# Reading a minibinder interface on a Sphingopyxis response regulator

The target is a response regulator from an unclassified Sphingopyxis, possibly just one domain of the protein.

Target sequence: MKRRILIIEDDPLIGLMLEELIEALGYASAGVVQRVETALDRVRVCDFDAVIIDVHLADGETSGPIAAALNAAAIPFLVSTGGFVKTPLPAWDGHPVLLKPFTRESLEAALENIGLTASQNSAATPADTASADQAPRSPAAG

The binder is a 66-residue minibinder.

Starting sequence: QYYPFTDEEMLSRARQYFTMHMGRPMNEEDVAEFMRIVEENRPEKYSPREVLGLMQELVRRRRAAQ

Modelled complex:
Amino acid sequence: MKRRILIIEDDPLIGLMLEELIEALGYASAGVVQRVETALDRVRVCDFDAVIIDVHLADGETSGPIAAALNAAAIPFLVSTGGFVKTPLPAWDGHPVLLKPFTRESLEAALENIGLTASQNSAATPADTASADQAPRSPAAG
Amino acid sequence: QYYPFTDEEMLSRARQYFTMHMGRPMNEEDVAEFMRIVEENRPEKYSPREVLGLMQELVRRRRAAQ
Repeated sequence: MKRRILIIEDDPLIGLMLEELIEALGYASAGVVQRVETALDRVRVCDFDAVIIDVHLADGETSGPIAAALNAAAIPFLVSTGGFVKTPLPAWDGHPVLLKPFTRESLEAALENIGLTASQNSAATPADTASADQAPRSPAAG
Repeated sequence: QYYPFTDEEMLSRARQYFTMHMGRPMNEEDVAEFMRIVEENRPEKYSPREVLGLMQELVRRRRAAQ
């Protein structure tokens, strides 16, 4: 099963971009949450494996309370920021911080650093089973 | 100014998207091409998904030119 990542981001376009990117990396989206209150509700349910948190959210909110809740629940996360981090929060200690704009590679490495491994395509599929759904390009079986 | 995204806001997100997918920042030619795509497709309002489509189109054009 693909590991599920919750995205906490107040910009709906950036949220879509992140969903597209983590899916391309072999993870599943657990959704995009824009507000601190909603994010805290999701932490209580905890139906995901890791979180990508933006530093600043809507209406001047910051992600500090969310990071504190994630630490208390021992849920892995990484922090994303659009600029210089003038006031690092203690709640971020031990978690990767990515500066925007980041690359596919840097996001992938940060996710691996917090303990996630992208789902391998067909790694668990028996190699000697005929008629795998993604068969080779030629009907002449090889 | 009630568009969901101004041209400046769209370009800001496009720079992030481009770096994510192309591994390098947009140069002046990339910016000019993105703005052409914006002008060719300018709706009365932009939804986030429509802006994503414009950014995807720039990346598609650059990959086709490799």

The site on the target combines a largely nonpolar helical stretch from P12 to L21, the acidic D11 and E20, and the loop from K100 to T103, followed by R104. The binder meets it mainly with helices 1 and 3.

All structures and effects on binding here are computed, and none has been tested experimentally. Each round makes swaps in the baseline, the best design so far, and only an improvement is carried forward.

## Round 1: L52Y and Q56Y

Is the L52Y, Q56Y version a better binder than the baseline?

Prediction: No, it is a poorer one.

In helix 3, the binder's L52 only grazes the target, whereas Y52 rests against target L16 and M17 and hydrogen-bonds to E20. However, the binder's Q56 and Y17 both lose their hydrogen bonds to that glutamate, and Y56 finds no lasting contact. The exchange may be a poor one, though neither swap is tested alone.

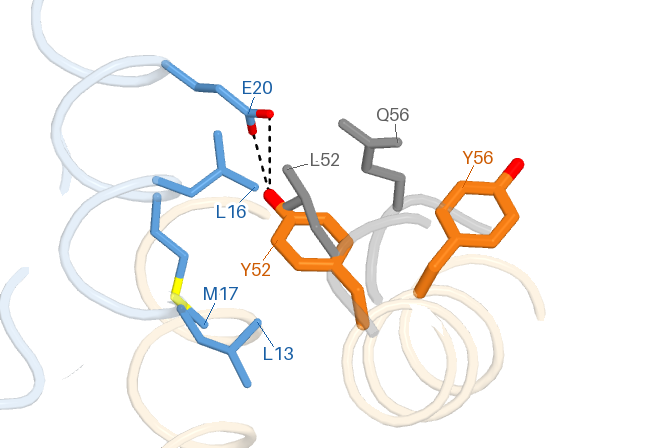
L52Y and Q56Y near target L13, L16, M17 and E20, with old side chains gray, new ones orange and target residues blue. These views use one predicted model apiece and draw its polar contacts as dashes; the text follows the consensus of the predictions, so the two can differ.

## Round 2: R13Y

Does R13Y favor binding or disfavor it?

Prediction: Neither, it seems.

The binder's R13, in helix 1, forms a salt bridge with target D11 and lies against L13 and I14. Tyrosine keeps those neighbors and hydrogen-bonds to D11, which may make up for the lost charge pair. R13 stays.

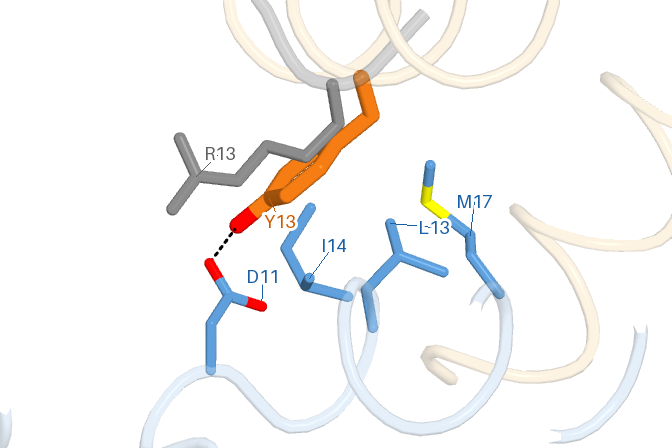
R13Y with target D11, L13, I14 and M17.

## Round 3: F5W and L52F

Is binding worse or better with F5W and L52F?

Prediction: Worse.

At binder loop position 5, either ring touches target L13. The binder's F52 turns a glancing contact into packing against target L13, L16, M17 and E20. The added contact does not explain the decline.

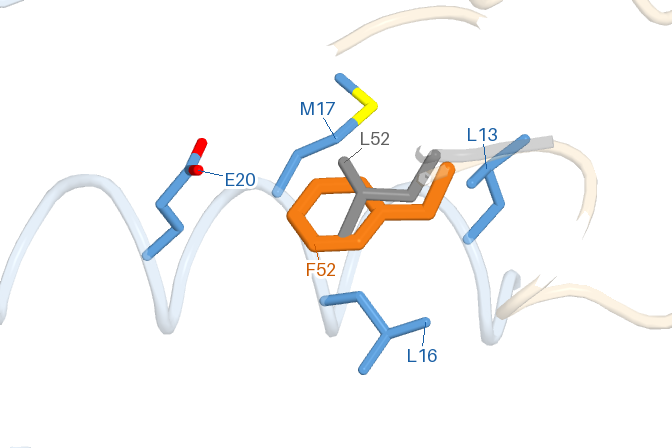
L52F with target L13, L16, M17 and E20.

## Round 4: Q16W and Q56L

In which direction do Q16W and Q56L push binding?

Prediction: Downward.

The binder's Q16, in helix 1, touches target K100 and P101. Tryptophan also reaches I14, M17, L18 and F102, hydrogen-bonding to the F102 backbone. Meanwhile the binder's M20 loses target F102, and L56 cannot replace the hydrogen bond from Q56 to target E20. Either loss could outweigh the gains.

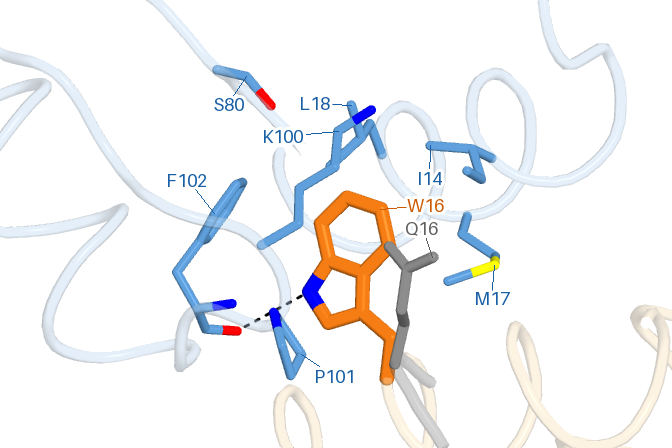
Q16W with target I14, M17, L18, K100, P101 and F102.

## Round 5: T19G

Does the T19G version bind better than the baseline?

Prediction: No, it binds far more poorly.

The binder's T19, in helix 1, sits against target P101. Glycine gives up that contact, and the binder's Q16 loses target K100. Lost packing and glycine's tendency to loosen helices probably both contribute.

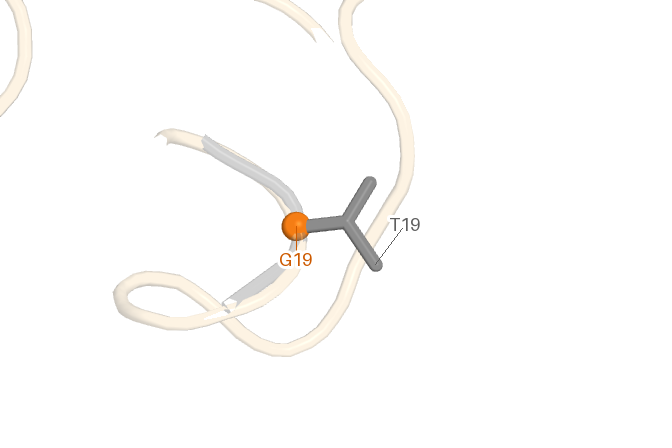
T19G, with the old binder laid onto the new pose and no target residue close enough to draw.

## Round 6: Y17I and M20N

Do Y17I and M20N favor binding or disfavor it?

Prediction: They strongly disfavor it.

In helix 1, the binder's Y17 contacts target M17 and hydrogen-bonds to E20. The binder's M20 nestles among target M17, L21 and F102, with a backbone-to-backbone hydrogen bond to R104. The variant has no reliable modeled pose. Isoleucine lacks the hydroxyl and asparagine suits a greasy patch poorly, so either could be responsible.

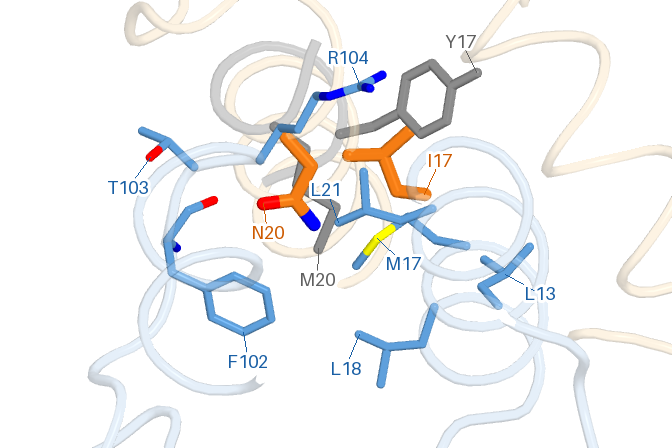
Y17I and M20N near target M17, L21, F102 and R104.

## Round 7: M55L

Is binding worse or better with M55L?

Prediction: Better.

At position 55 in the binder's helix 3, both side chains meet target L13 and M17. Leucine is less flexible and may fit this setting well, but the contacts reveal no clear cause. L55 joins the baseline.

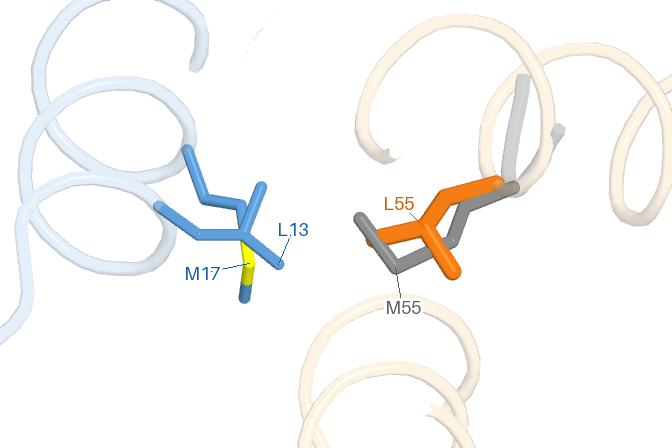
M55L with target L13 and M17.

## Round 8: H21R

In which direction does H21R push binding?

Prediction: Nowhere; it stays about level.

The binder's H21, in helix 1, hydrogen-bonds to target E20, and arginine makes this a salt bridge. Either polar partner appears adequate, so H21 stays.

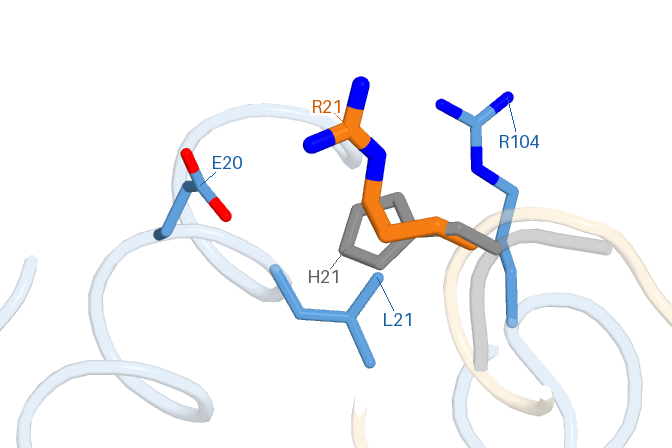
H21R with target E20, L21 and R104.

## Round 9: R13W and L52W

Is the R13W, L52W version a better binder than the baseline?

Prediction: No, it is a far poorer one.

The swaps remove the salt bridge from the binder's R13 to target D11 and put a large ring where L52 only brushes the target helix. No dependable pose emerges. Since tyrosine is tolerated at binder position 13, crowding seems likelier than charge loss alone.

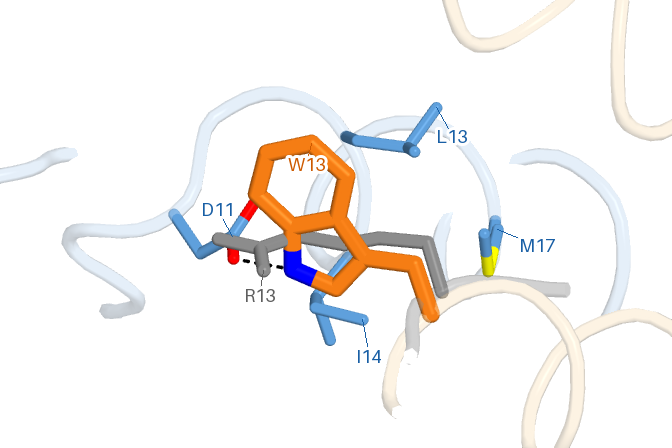
R13W with target D11, L13, I14 and M17.

## Round 10: Q16M and T19V

Do Q16M and T19V favor binding or disfavor it?

Prediction: They favor it.

In this baseline, the binder's Q16 only skims target I14, M17, K100 and P101, while methionine settles against them. The binder's V19 keeps threonine's contact with target P101 and adds F102 and T103. Nonpolar side chains plausibly suit this surface, and both swaps are carried forward.

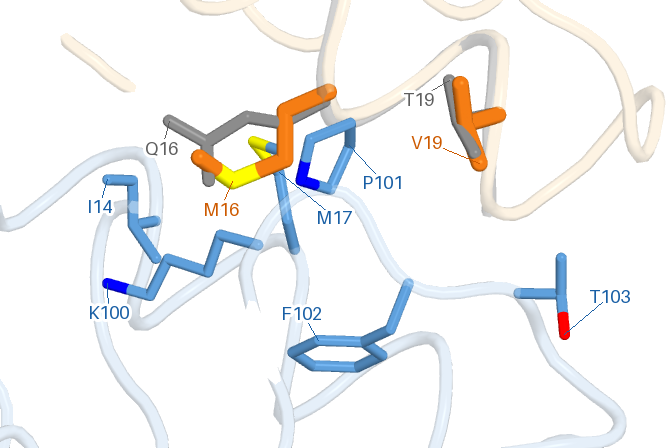
Q16M and T19V with target I14, M17, K100, P101, F102 and T103.

## Round 11: P43K and K45L

Is binding worse or better with P43K and K45L?

Prediction: Better.

Neither binder loop position holds a contact with the target, before or after. Elsewhere, the binder's R13 gains contact with target M17. The effect may be indirect, through the shape of the loop, but the contacts leave this open. Both swaps enter the baseline.

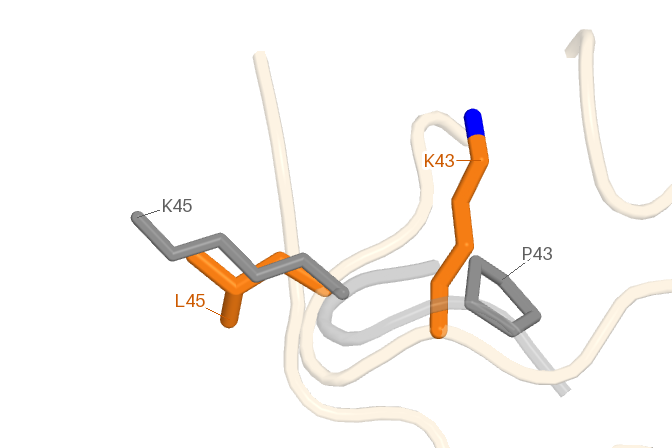
P43K and K45L, with no target residue close enough to draw.

## Round 12: Y3Q and V51P

In which direction do Y3Q and V51P push binding?

Prediction: Sharply downward.

In this baseline, the binder's loop residue Y3 touches target P12, a contact glutamine loses. The binder's P51 still meets target L13 as valine does, but nearby P48 no longer reaches it. Proline lacks a backbone NH and may distort helix 3.

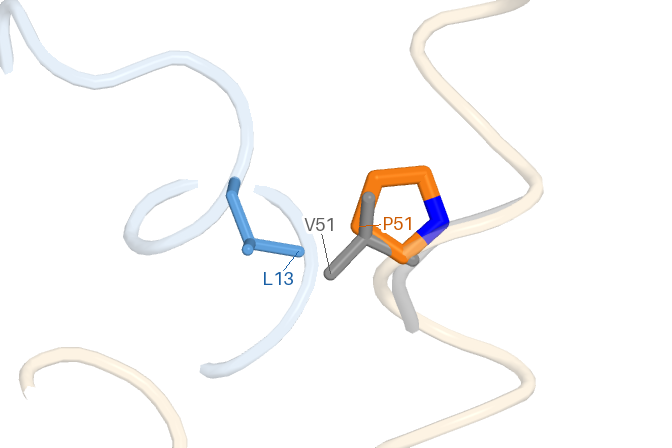
V51P with target L13.

## Round 13: Y17R and P48F

Does the Y17R, P48F version bind better than the baseline?

Prediction: No, it binds far more poorly.

The binder loses the Y17 ring beside target M17 and E20, along with the compact P48 of helix 3 against target P12 and L13. The resulting pose is too uncertain to read. Arginine could in principle pair with target E20, but that does not rescue this combination.

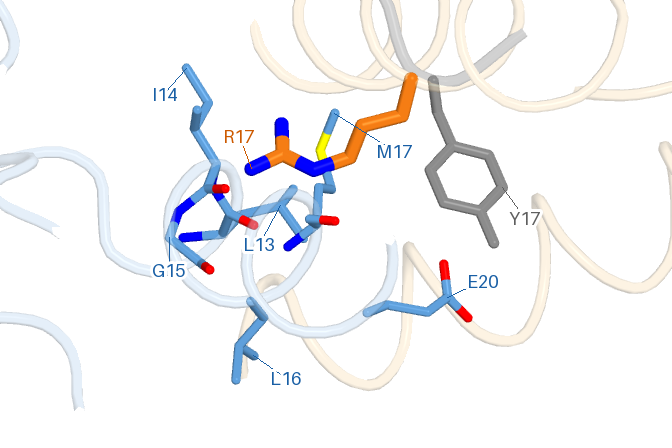
Y17R, with the variant laid onto the earlier design's pose near target L13, L16, M17 and E20.

## Round 14: P4N and M16Q

Do P4N and M16Q favor binding or disfavor it?

Prediction: Neither, it seems.

Binder loop position 4 stays clear of the target either way. Restoring glutamine at binder position 16 keeps target P101 but loses I14, M17 and K100. This hints that V19 matters more to the gain in round 10, although P4N clouds the comparison. The baseline stands.

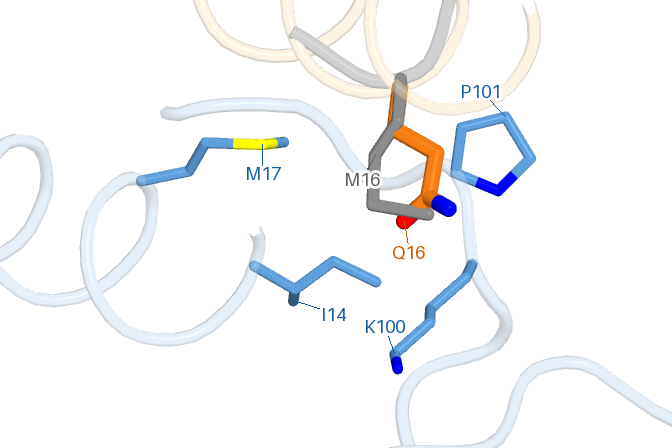
M16Q with target I14, M17, K100 and P101.

## Round 15: L55M

Is binding worse or better with L55M?

Prediction: Neither; it is about unchanged.

The binder's methionine meets target L13 and M17 just as leucine does. The advantage seen in round 7 may therefore depend on the rest of the design, which has since changed. L55 stays.

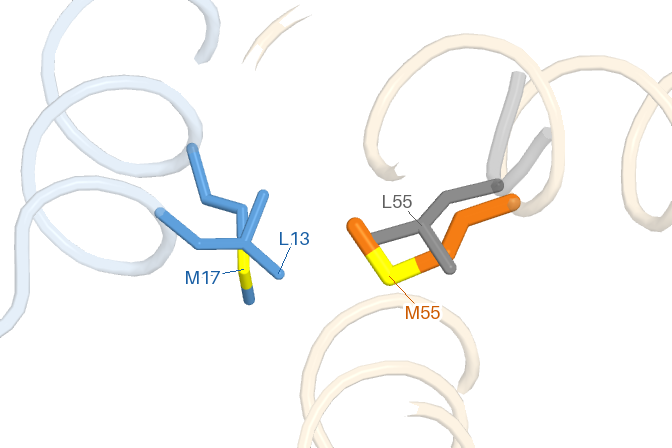
L55M with target L13 and M17.

## Round 16: Y3R

In which direction does Y3R push binding?

Prediction: It stays roughly where it is.

Arginine gives up the contact between the binder's Y3 and target P12. The binder's F5 also leaves target L13, and R13 trades target M17 for I14. Y3 stays but looks dispensable, which points toward V51P as the trouble in round 12.

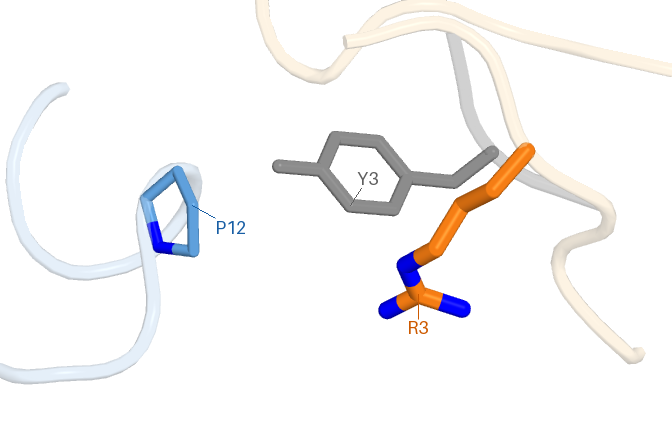
Y3R with target P12.

## Round 17: R13L and Y17K

Is the R13L, Y17K version a better binder than the baseline?

Prediction: No, it is a far poorer one.

The binder's R13 and Y17 engage target D11 and E20 respectively, and both lean on M17. Leucine cannot hydrogen-bond through its side chain, and lysine lacks tyrosine's flat packing surface. No trustworthy pose remains to show which change matters more.

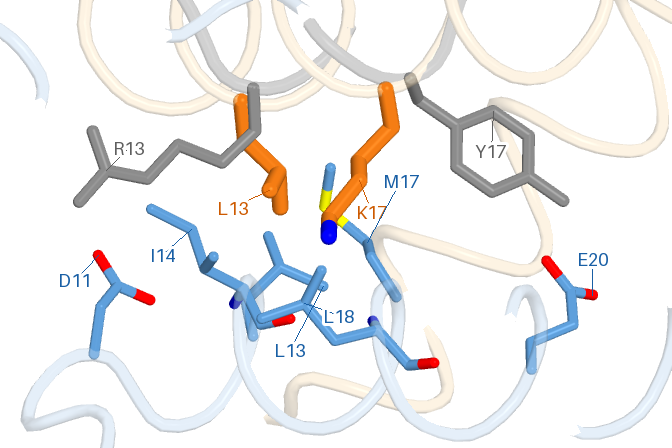
R13L and Y17K, with the variant laid onto the earlier design's pose near target D11, L13, M17 and E20.

## Round 18: L55V

Does L55V favor binding or disfavor it?

Prediction: Neither, apparently.

The shorter valine loses the binder's contacts from position 55 to target L13 and M17, at no evident cost. This packing seems optional in the current baseline, which keeps L55.

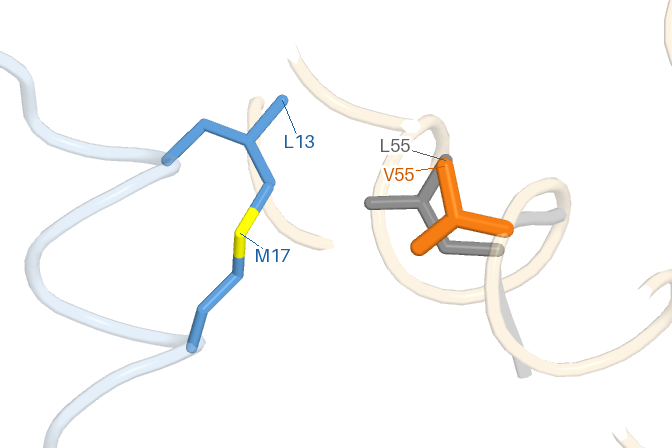
L55V with target L13 and M17.

## Round 19: L52I

Is binding worse or better with L52I?

Prediction: Worse.

Isoleucine presses against target L16 and M17, which the binder's L52 only grazes, while the binder's L55 loses target M17. That loss alone is unconvincing, given round 18. Branching close to the backbone may instead fit helix 3 poorly here. L52 stays.

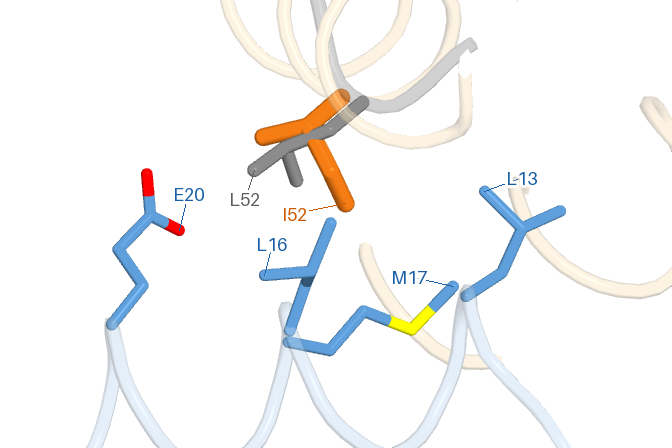
L52I with target L13, L16, M17 and E20.

## What this target wants from a binder

The best design carries Q16M, T19V, P43K, K45L and M55L. It has a confidently modeled interface and is predicted to bind far better than the starting design.

Final sequence: QYYPFTDEEMLSRARMYFVMHMGRPMNEEDVAEFMRIVEENRKELYSPREVLGLLQELVRRRRAAQ

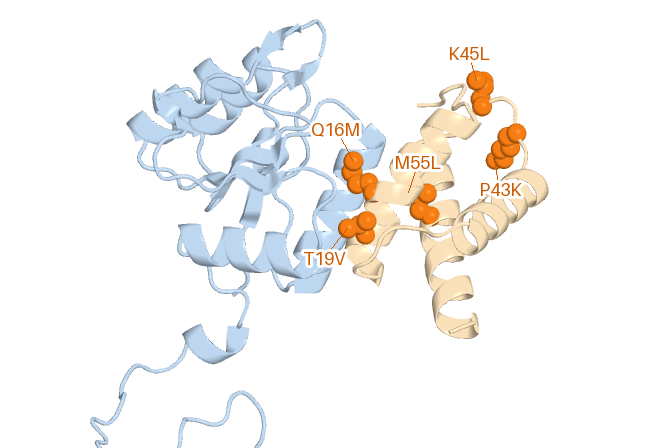
The final complex, with the target pale blue, the binder pale orange and side chains that differ from the start as orange spheres.

The predictions favor nonpolar packing flanked by polar partners for the target's acidic residues. In the binder's helix 1, that means V19 against target P101 to T103, M20 against target M17, L21 and F102, and perhaps M16 alongside. Binder position 13 accepts arginine or tyrosine facing target D11. Target E20 is met by the binder's Y17, Q56 and a histidine or arginine at 21. Every replacement of binder Y17, M20 or Q56 fares worse, though always with a second swap.

In the binder's helix 3, the predictions favor keeping P48 and V51 against target L13 and leucine at 52, while position 55 tolerates several nonpolar side chains. The binder's K43 and L45 help as a pair from outside the interface. The predictions argue against glycine at binder position 19 and isoleucine at 52, and less directly against proline at 51 and aromatic rings at 52. Extra contact alone is a poor guide to predicted binding on this target.